Biochemist: The target is a KTSC domain-containing protein from Cyanophyceae.

Target sequence: MIYEAALVNSTAIRLIGYSVVTNTLRVIFRSGSGYDYSNVPVEVFEELLAAESIGTYFQLIRATYQFERLSRVAAQDFLFSAIAQAEFTRLQIEVAA

Starting binder: SIEEIFLPLVVLLAIVLSLGIEETEENLAEIKKITYPIVKEEGEKEGKTEEEIEEETEVVFEIFKRNLKKFKKILKQ

Folding the sequences together gives this model.
Amino acid sequence: MIYEAALVNSTAIRLIGYSVVTNTLRVIFRSGSGYDYSNVPVEVFEELLAAESIGTYFQLIRATYQFERLSRVAAQDFLFSAIAQAEFTRLQIEVAA
Amino acid sequence: SIEEIFLPLVVLLAIVLSLGIEETEENLAEIKKITYPIVKEEGEKEGKTEEEIEEETEVVFEIFKRNLKKFKKILKQ
């Protein structure tokens, strides 16, 4: 499953991912915990990333969509991979999708 | 925080990939030895027990190994 993922500048949220295949929004918090929100339209994901306050917009998503908590390994693996991709890009290490 | 553990491990991942280090049991054991002090230092700041630090080291090292395999495959492309 392929996620589009973005490391974000938010007080609580560290990483947002989205799968167009399953319409799943993934959120990893700075605490390391993570959640998958189901049946989230791609337009909502796009609006979340474009929001003036990601944290404020996310409260609407949390109130609207069903969710499941990720295992610790799944959340941490997703975060590690995103950090590695960003760091390798910064160091000009070529990474193919 | 977990990011304070992950950043040095991402650097280690870059080094391991650059040097072409094979995933032998001996090499993986050496990498794990480097991982433990990183997890321990952060865990002690958070008041974790030695048992919690050892458990977290196992989880973090599993994540490292998964990503080593993943990025080796990507870079060979």

Structural biologist: Nothing here is measured; the structures and all effects on binding are computed predictions.

Biochemist: What does I2→S + F71→L do to the binder?

Structural biologist: I2, in helix 1, rests against target Q76, and F71, in helix 3, against target A84 and F88. The mutant is a far poorer predicted binder. S2 only grazes Q76, and L71 keeps F88 but loses A84, although binder R66 gains a salt bridge to target D77. Both side chains shrink, so lost packing is a likely cause, but either could be responsible.

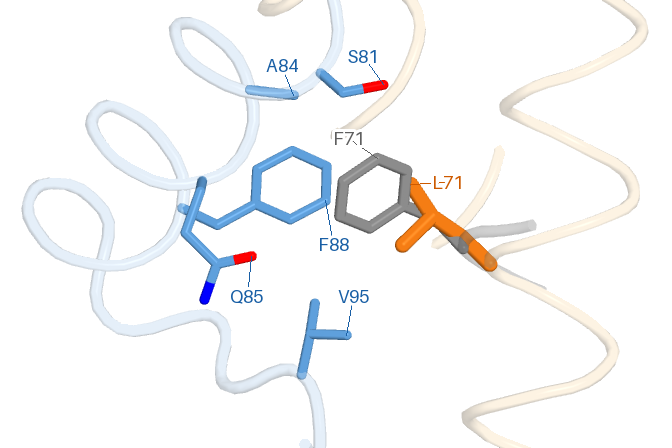
F71→L beside target A84, Q85 and F88, with the old side chain gray, the new one orange and target residues blue. In every panel, a dashed line is a polar contact in that particular model; the discussion ignores those that don't recur across predictions.

Biochemist: How about L13→Y + I63→V?

Structural biologist: L13 in helix 1 touches the target's F80 and F88, while I63 in helix 3 meets its Q76, D77 and F80. The modelled interface deteriorates sharply, and no reliable binding arrangement emerges. A bulky tyrosine with a polar hydroxyl may fit badly against those rings, though this pair doesn't isolate it.

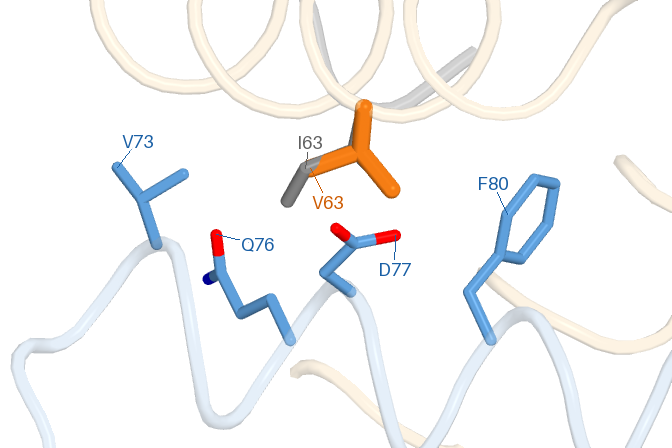
I63→V with target V73, Q76, D77 and F80.

Biochemist: And V10→I + E55→D?

Structural biologist: V10 lies against target F80, I83, A84 and E87; E55, in helix 3, has no stable contact. This mutant scores above the starting design and becomes the parent sequence. I10 now reaches F88 too, D55 forms a salt bridge with target R72, and binder V59 settles against that arginine. Fuller hydrophobic packing, the charge pair or both could explain the gain.

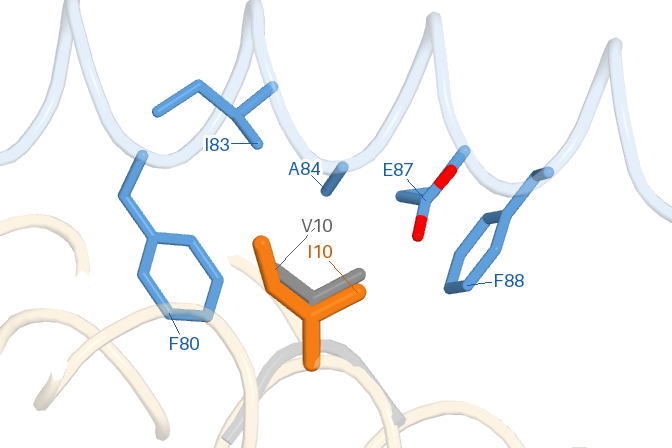
V10→I among target F80, I83, A84, E87 and F88.

Biochemist: What happens with F6→D?

Structural biologist: The F6 ring, on helix 1, lies over target Q76, L79 and F80. The substitution is predicted to be strongly deleterious, leaving the binder's placement uncertain. Aspartate is short and charged, so it probably can't cover this largely nonpolar patch or repay the cost of shedding water.

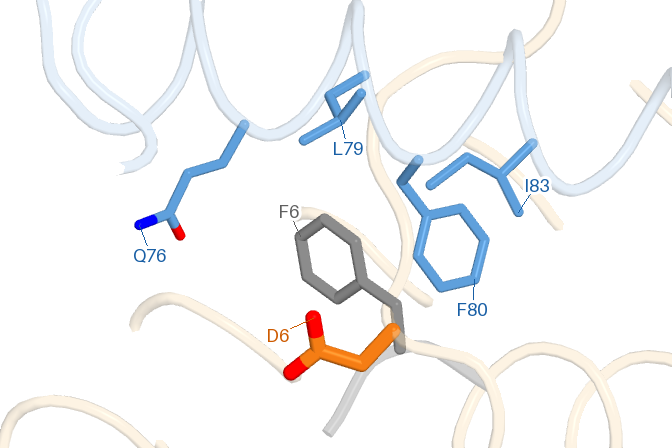
F6→D, overlaid on the parent's pose, near target Q76, L79, F80 and I83.

Biochemist: What about I2→L?

Structural biologist: I2 leans on target Q76. With leucine, the modelled interface improves, and the substitution is carried forward. L2 touches the same residue, so the contacts don't explain it. Leucine generally suits helices better than the β-branched isoleucine, which may help.

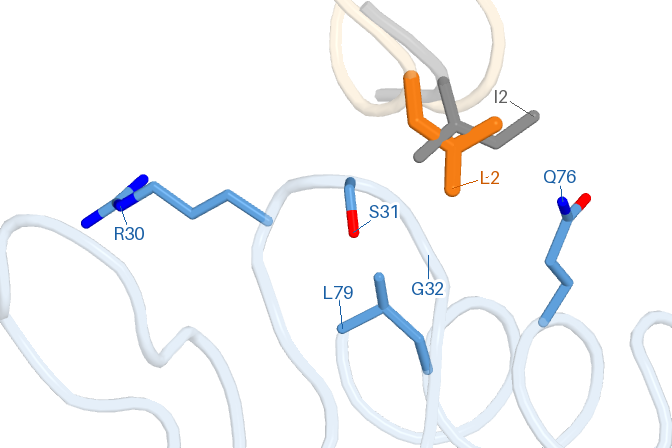
I2→L near target R30, Q76 and L79.

Biochemist: How does L19→K + P37→A fare?

Structural biologist: Neither L19 in helix 1 nor P37 in helix 2 makes lasting contact with the target. The pair is predicted to be neutral, so the parent sequence stays. K19 and A37 also remain off the interface, presumably why they matter little.

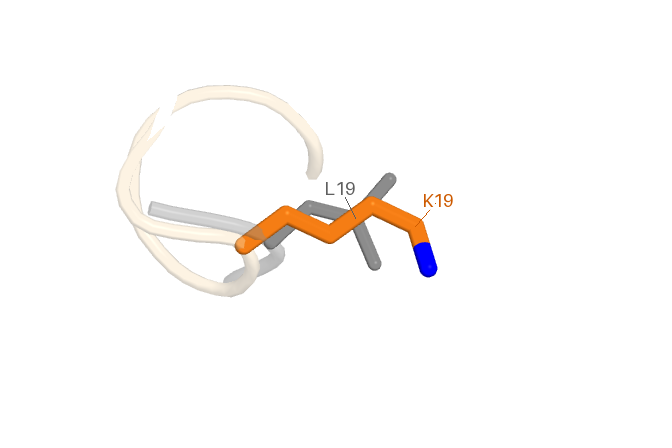
L19→K, with no target residue near enough to show.

Biochemist: And L9→F + E56→D + V59→D?

Structural biologist: L9 touches target F80. On helix 3, E56 brushes target R72 and V59 sits against it. The mutant scores far below the parent sequence. F9 still meets F80, and both new aspartates form salt bridges with R72, but D55 loses its own, I10 loses F88 and L13 loses F80. The acids may compete for one arginine, or the larger ring may displace helix 1. Added salt bridges don't guarantee a better interface.

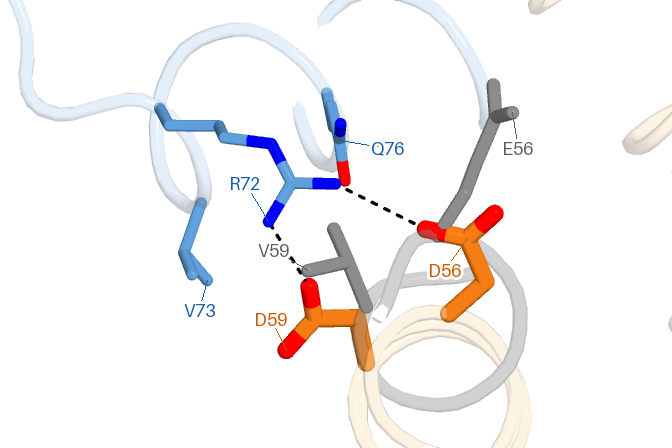
V59→D + E56→D near target R72, V73 and Q76.

Biochemist: What does F6→M do?

Structural biologist: F6 covers target Q76, L79 and F80. Methionine gives a much poorer predicted binder. M6 keeps those neighbors, yet binder D55 and V59 both lose target R72. Perhaps the flexible side chain lets this particular parent shift, but the local contacts offer no explanation.

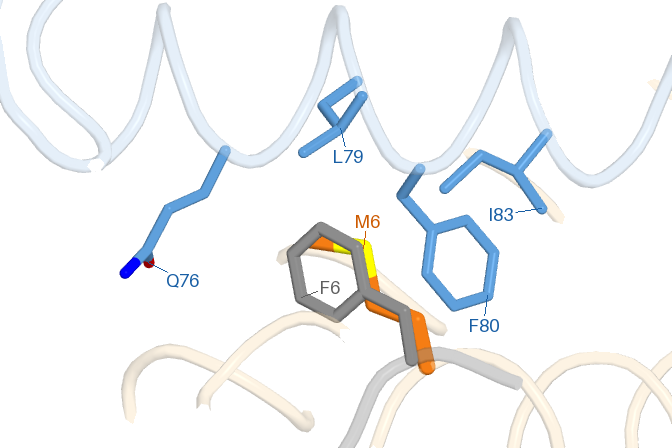
F6→M beside target Q76, L79, F80 and I83.

Biochemist: And F6→I + L9→W?

Structural biologist: Both original residues touch target F80, with F6 also on Q76 and L79. The modelled interface deteriorates badly, with no dependable pose. Branched isoleucine may cover the patch poorly, or tryptophan may crowd F80; I can't separate the two.

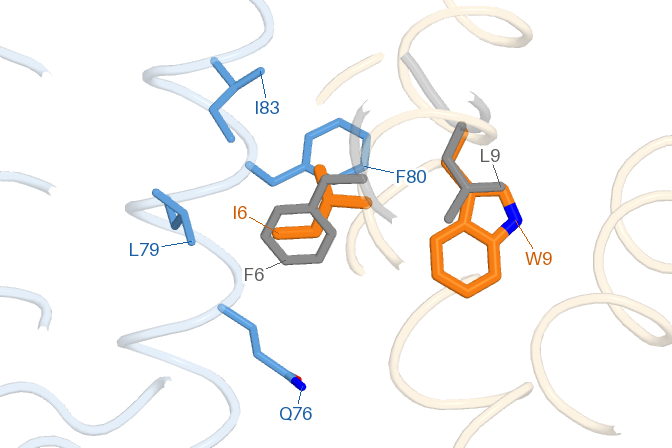
F6→I + L9→W around target Q76, L79, F80 and I83.

Biochemist: What comes of E3→Q + D55→W?

Structural biologist: E3, on helix 1, forms a salt bridge with target R14 and touches I83, while D55 pairs with target R72. Together the substitutions are predicted to be highly deleterious, and the binder finds no convincing placement. Both remove a negative charge facing an arginine, and tryptophan adds considerable bulk; either effect could contribute.

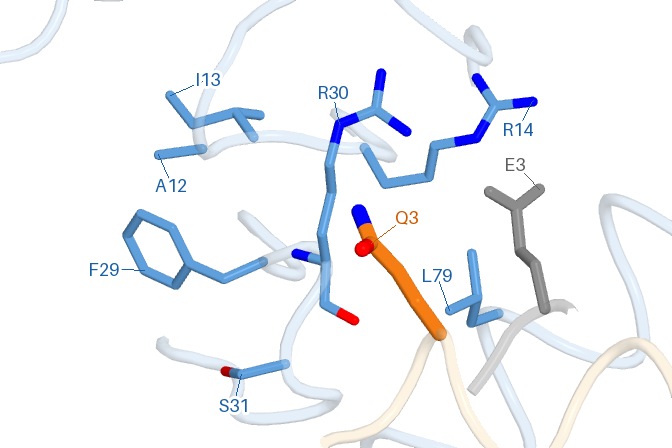
E3→Q, superimposed on the parent's pose, near target R14, R30 and L79.

Biochemist: How about L9→V + P37→A + I63→V?

Structural biologist: L9 meets target F80, P37 is off the interface, and I63 touches target Q76, D77 and F80. This is a better predicted binder, and all three substitutions enter the parent sequence. The new valines keep those contacts. Binder V59, E62 and V63 now reach target V73, and R66 rests on D77, although I10 loses E87. Smaller side chains may let helix 3 settle closer, but no single substitution can take the credit. Since valine is tolerated at 63 here, tyrosine at 13 becomes the likelier culprit earlier.

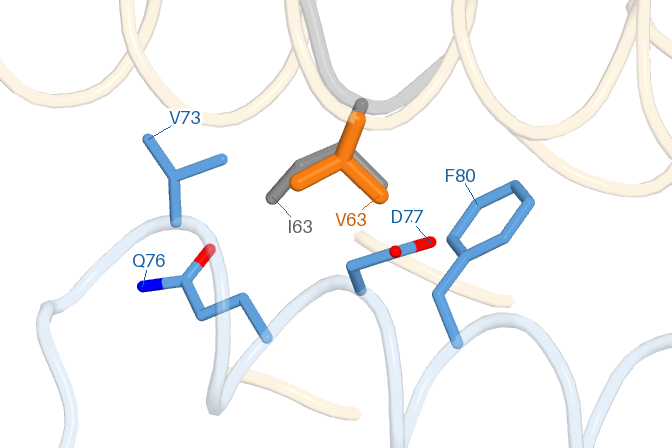
I63→V beside target V73, Q76, D77 and F80.

Biochemist: And I10→V + E54→K + D55→E?

Structural biologist: I10 contacts target F80, I83, A84 and F88, E54 has no regular partner, and D55 pairs with R72. The mutant scores about level with the parent sequence and isn't kept. V10 trades I83 and F88 for E87, neither K54 nor E55 engages the target, and R66 leaves D77. Meanwhile binder E3 gains a salt bridge to target R30, and F6 reaches I83, which may compensate. So I10 and D55 look dispensable in this background.

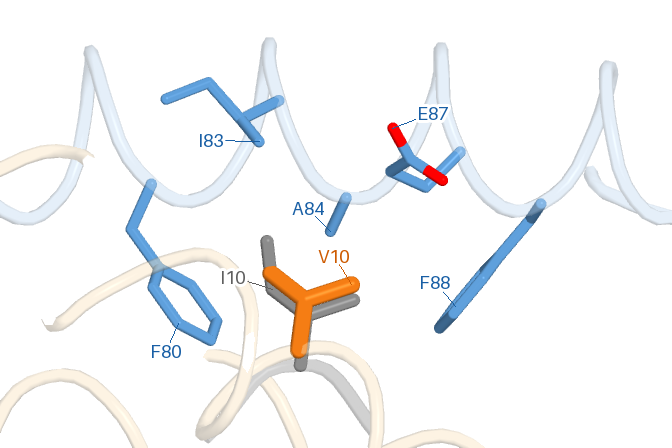
I10→V among target F80, I83, A84, E87 and F88.

Biochemist: What about L13→I + V63→A + N67→A?

Structural biologist: All three original residues touch target F80. L13 also meets F88, V63 meets V73, Q76 and D77, and N67 in helix 3 hydrogen-bonds to D77 and S81. The mutant scores far below the parent sequence, without a trustworthy pose. The alanines probably strip away packing and hydrogen bonds while isoleucine reshapes the contact at 13, but their shares are unknown.

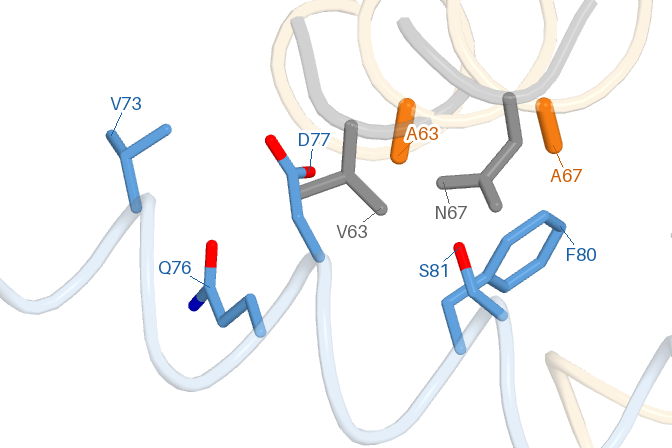
V63→A + N67→A near target V73, D77, F80 and S81.

Biochemist: How does L17→F + D55→E do?

Structural biologist: L17, on helix 1, touches target F88, and D55 pairs with R72. The modelled interface deteriorates, so the parent sequence stands. F17 has no lasting contact, E55 only skims R72, and binder R66 loses D77. Glutamate at 55 appeared in a neutral mutant, which tentatively points to the bulky ring at 17.

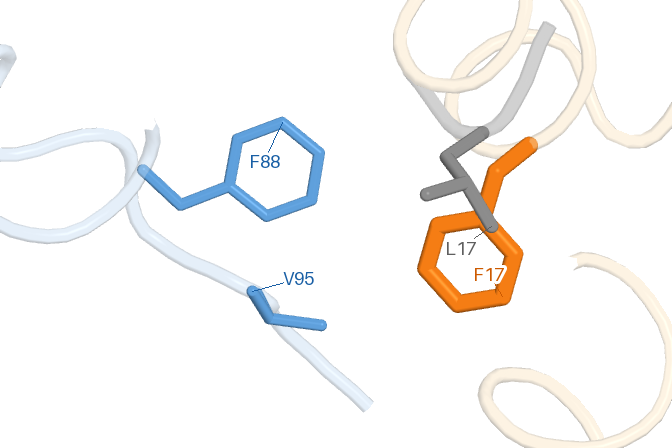
L17→F near target F88 and V95.

Biochemist: And L17→I + S18→T?

Structural biologist: L17 rests on target F88, while its neighbor S18 has no consistent contact. Predicted binding is essentially unchanged, and neither substitution is kept. I17 and T18 don't engage the target and R66 loses D77, but binder L75 now touches F88, possibly standing in for L17.

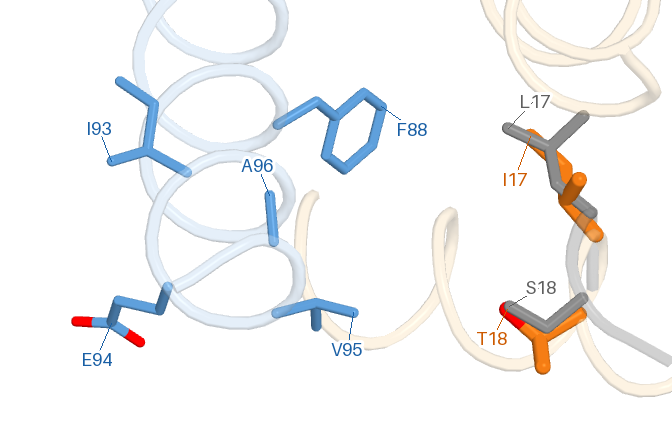
L17→I + S18→T near target F88, I93 and V95.

Biochemist: What does E3→A + E62→I give?

Structural biologist: E3 pairs with target R14 and touches I83; E62, in helix 3, lies against target V73. The result is a poorer predicted binder. A3 loses both partners, I62 scarcely reaches V73, and binder R66 comes away from V73 and D77. Both mutants lacking the charge at 3 fare worse, suggesting that it matters, though each carries another substitution.

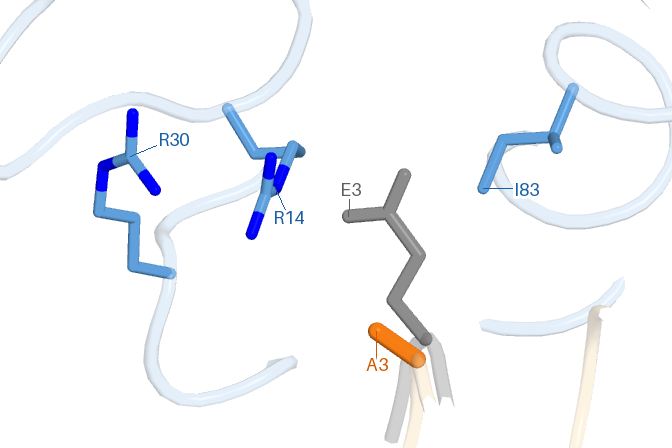
E3→A near target R14, R30 and I83.

Biochemist: And F6→M in the current parent sequence?

Structural biologist: F6 still lies on target Q76, L79 and F80. This time the substitution is predicted to be neutral, and F6 stays. M6 holds the same contacts, with none lost elsewhere. The parent has since acquired L9→V + P37→A + I63→V, which may steady the complex enough to tolerate methionine.

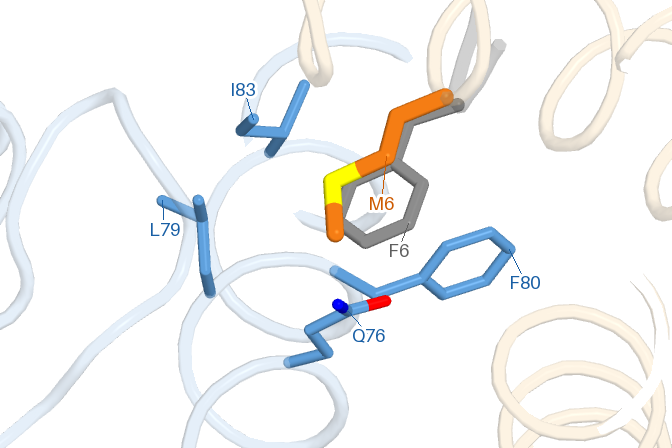
F6→M with target Q76, L79, F80 and I83.

Biochemist: Which design comes out best overall?

Structural biologist: The one carrying I2→L + L9→V + V10→I + P37→A + E55→D + I63→V. It is a far better predicted binder than the starting design, with a confidently modelled interface.

Final binder: SLEEIFLPVIVLLAIVLSLGIEETEENLAEIKKITYAIVKEEGEKEGKTEEEIEDETEVVFEVFKRNLKKFKKILKQ

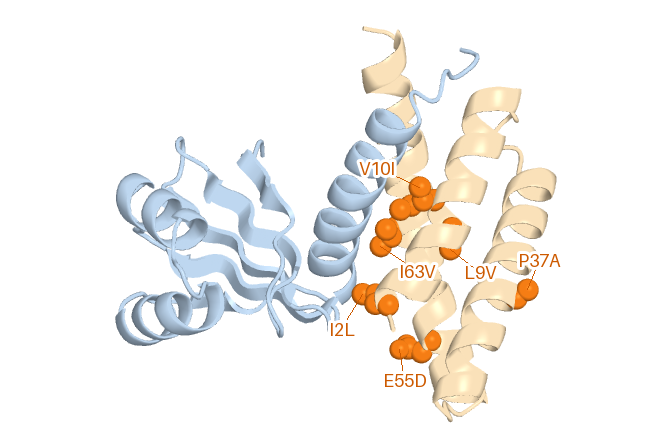
The final complex, with the target pale blue, the binder pale orange and side chains that differ from the start as orange spheres.

Biochemist: So what does this target want from a binder?

Structural biologist: The predictions favor binder helices 1 and 3 wrapping nonpolar side chains around target F80 and F88. That means phenylalanine at 6, with methionine tolerated in only one background, and moderate aliphatic residues: leucine at 2 and 13, valine at 9 and 63, and isoleucine or valine at 10. F71 covers target A84 and F88, while 17 accepts leucine or isoleucine.

Around that core, they favor E3 facing target R14, and N67 and K70 making polar contacts with target D77 and S81, though K70 is never varied. D55 pairs with R72 but seems optional.

They argue against aspartate at 6 and, less certainly because the substitutions come in groups, against aromatics at 9, 13 or 17, crowding acids around R72, removing the charge at 3, and trimming 63 and 67 to alanine.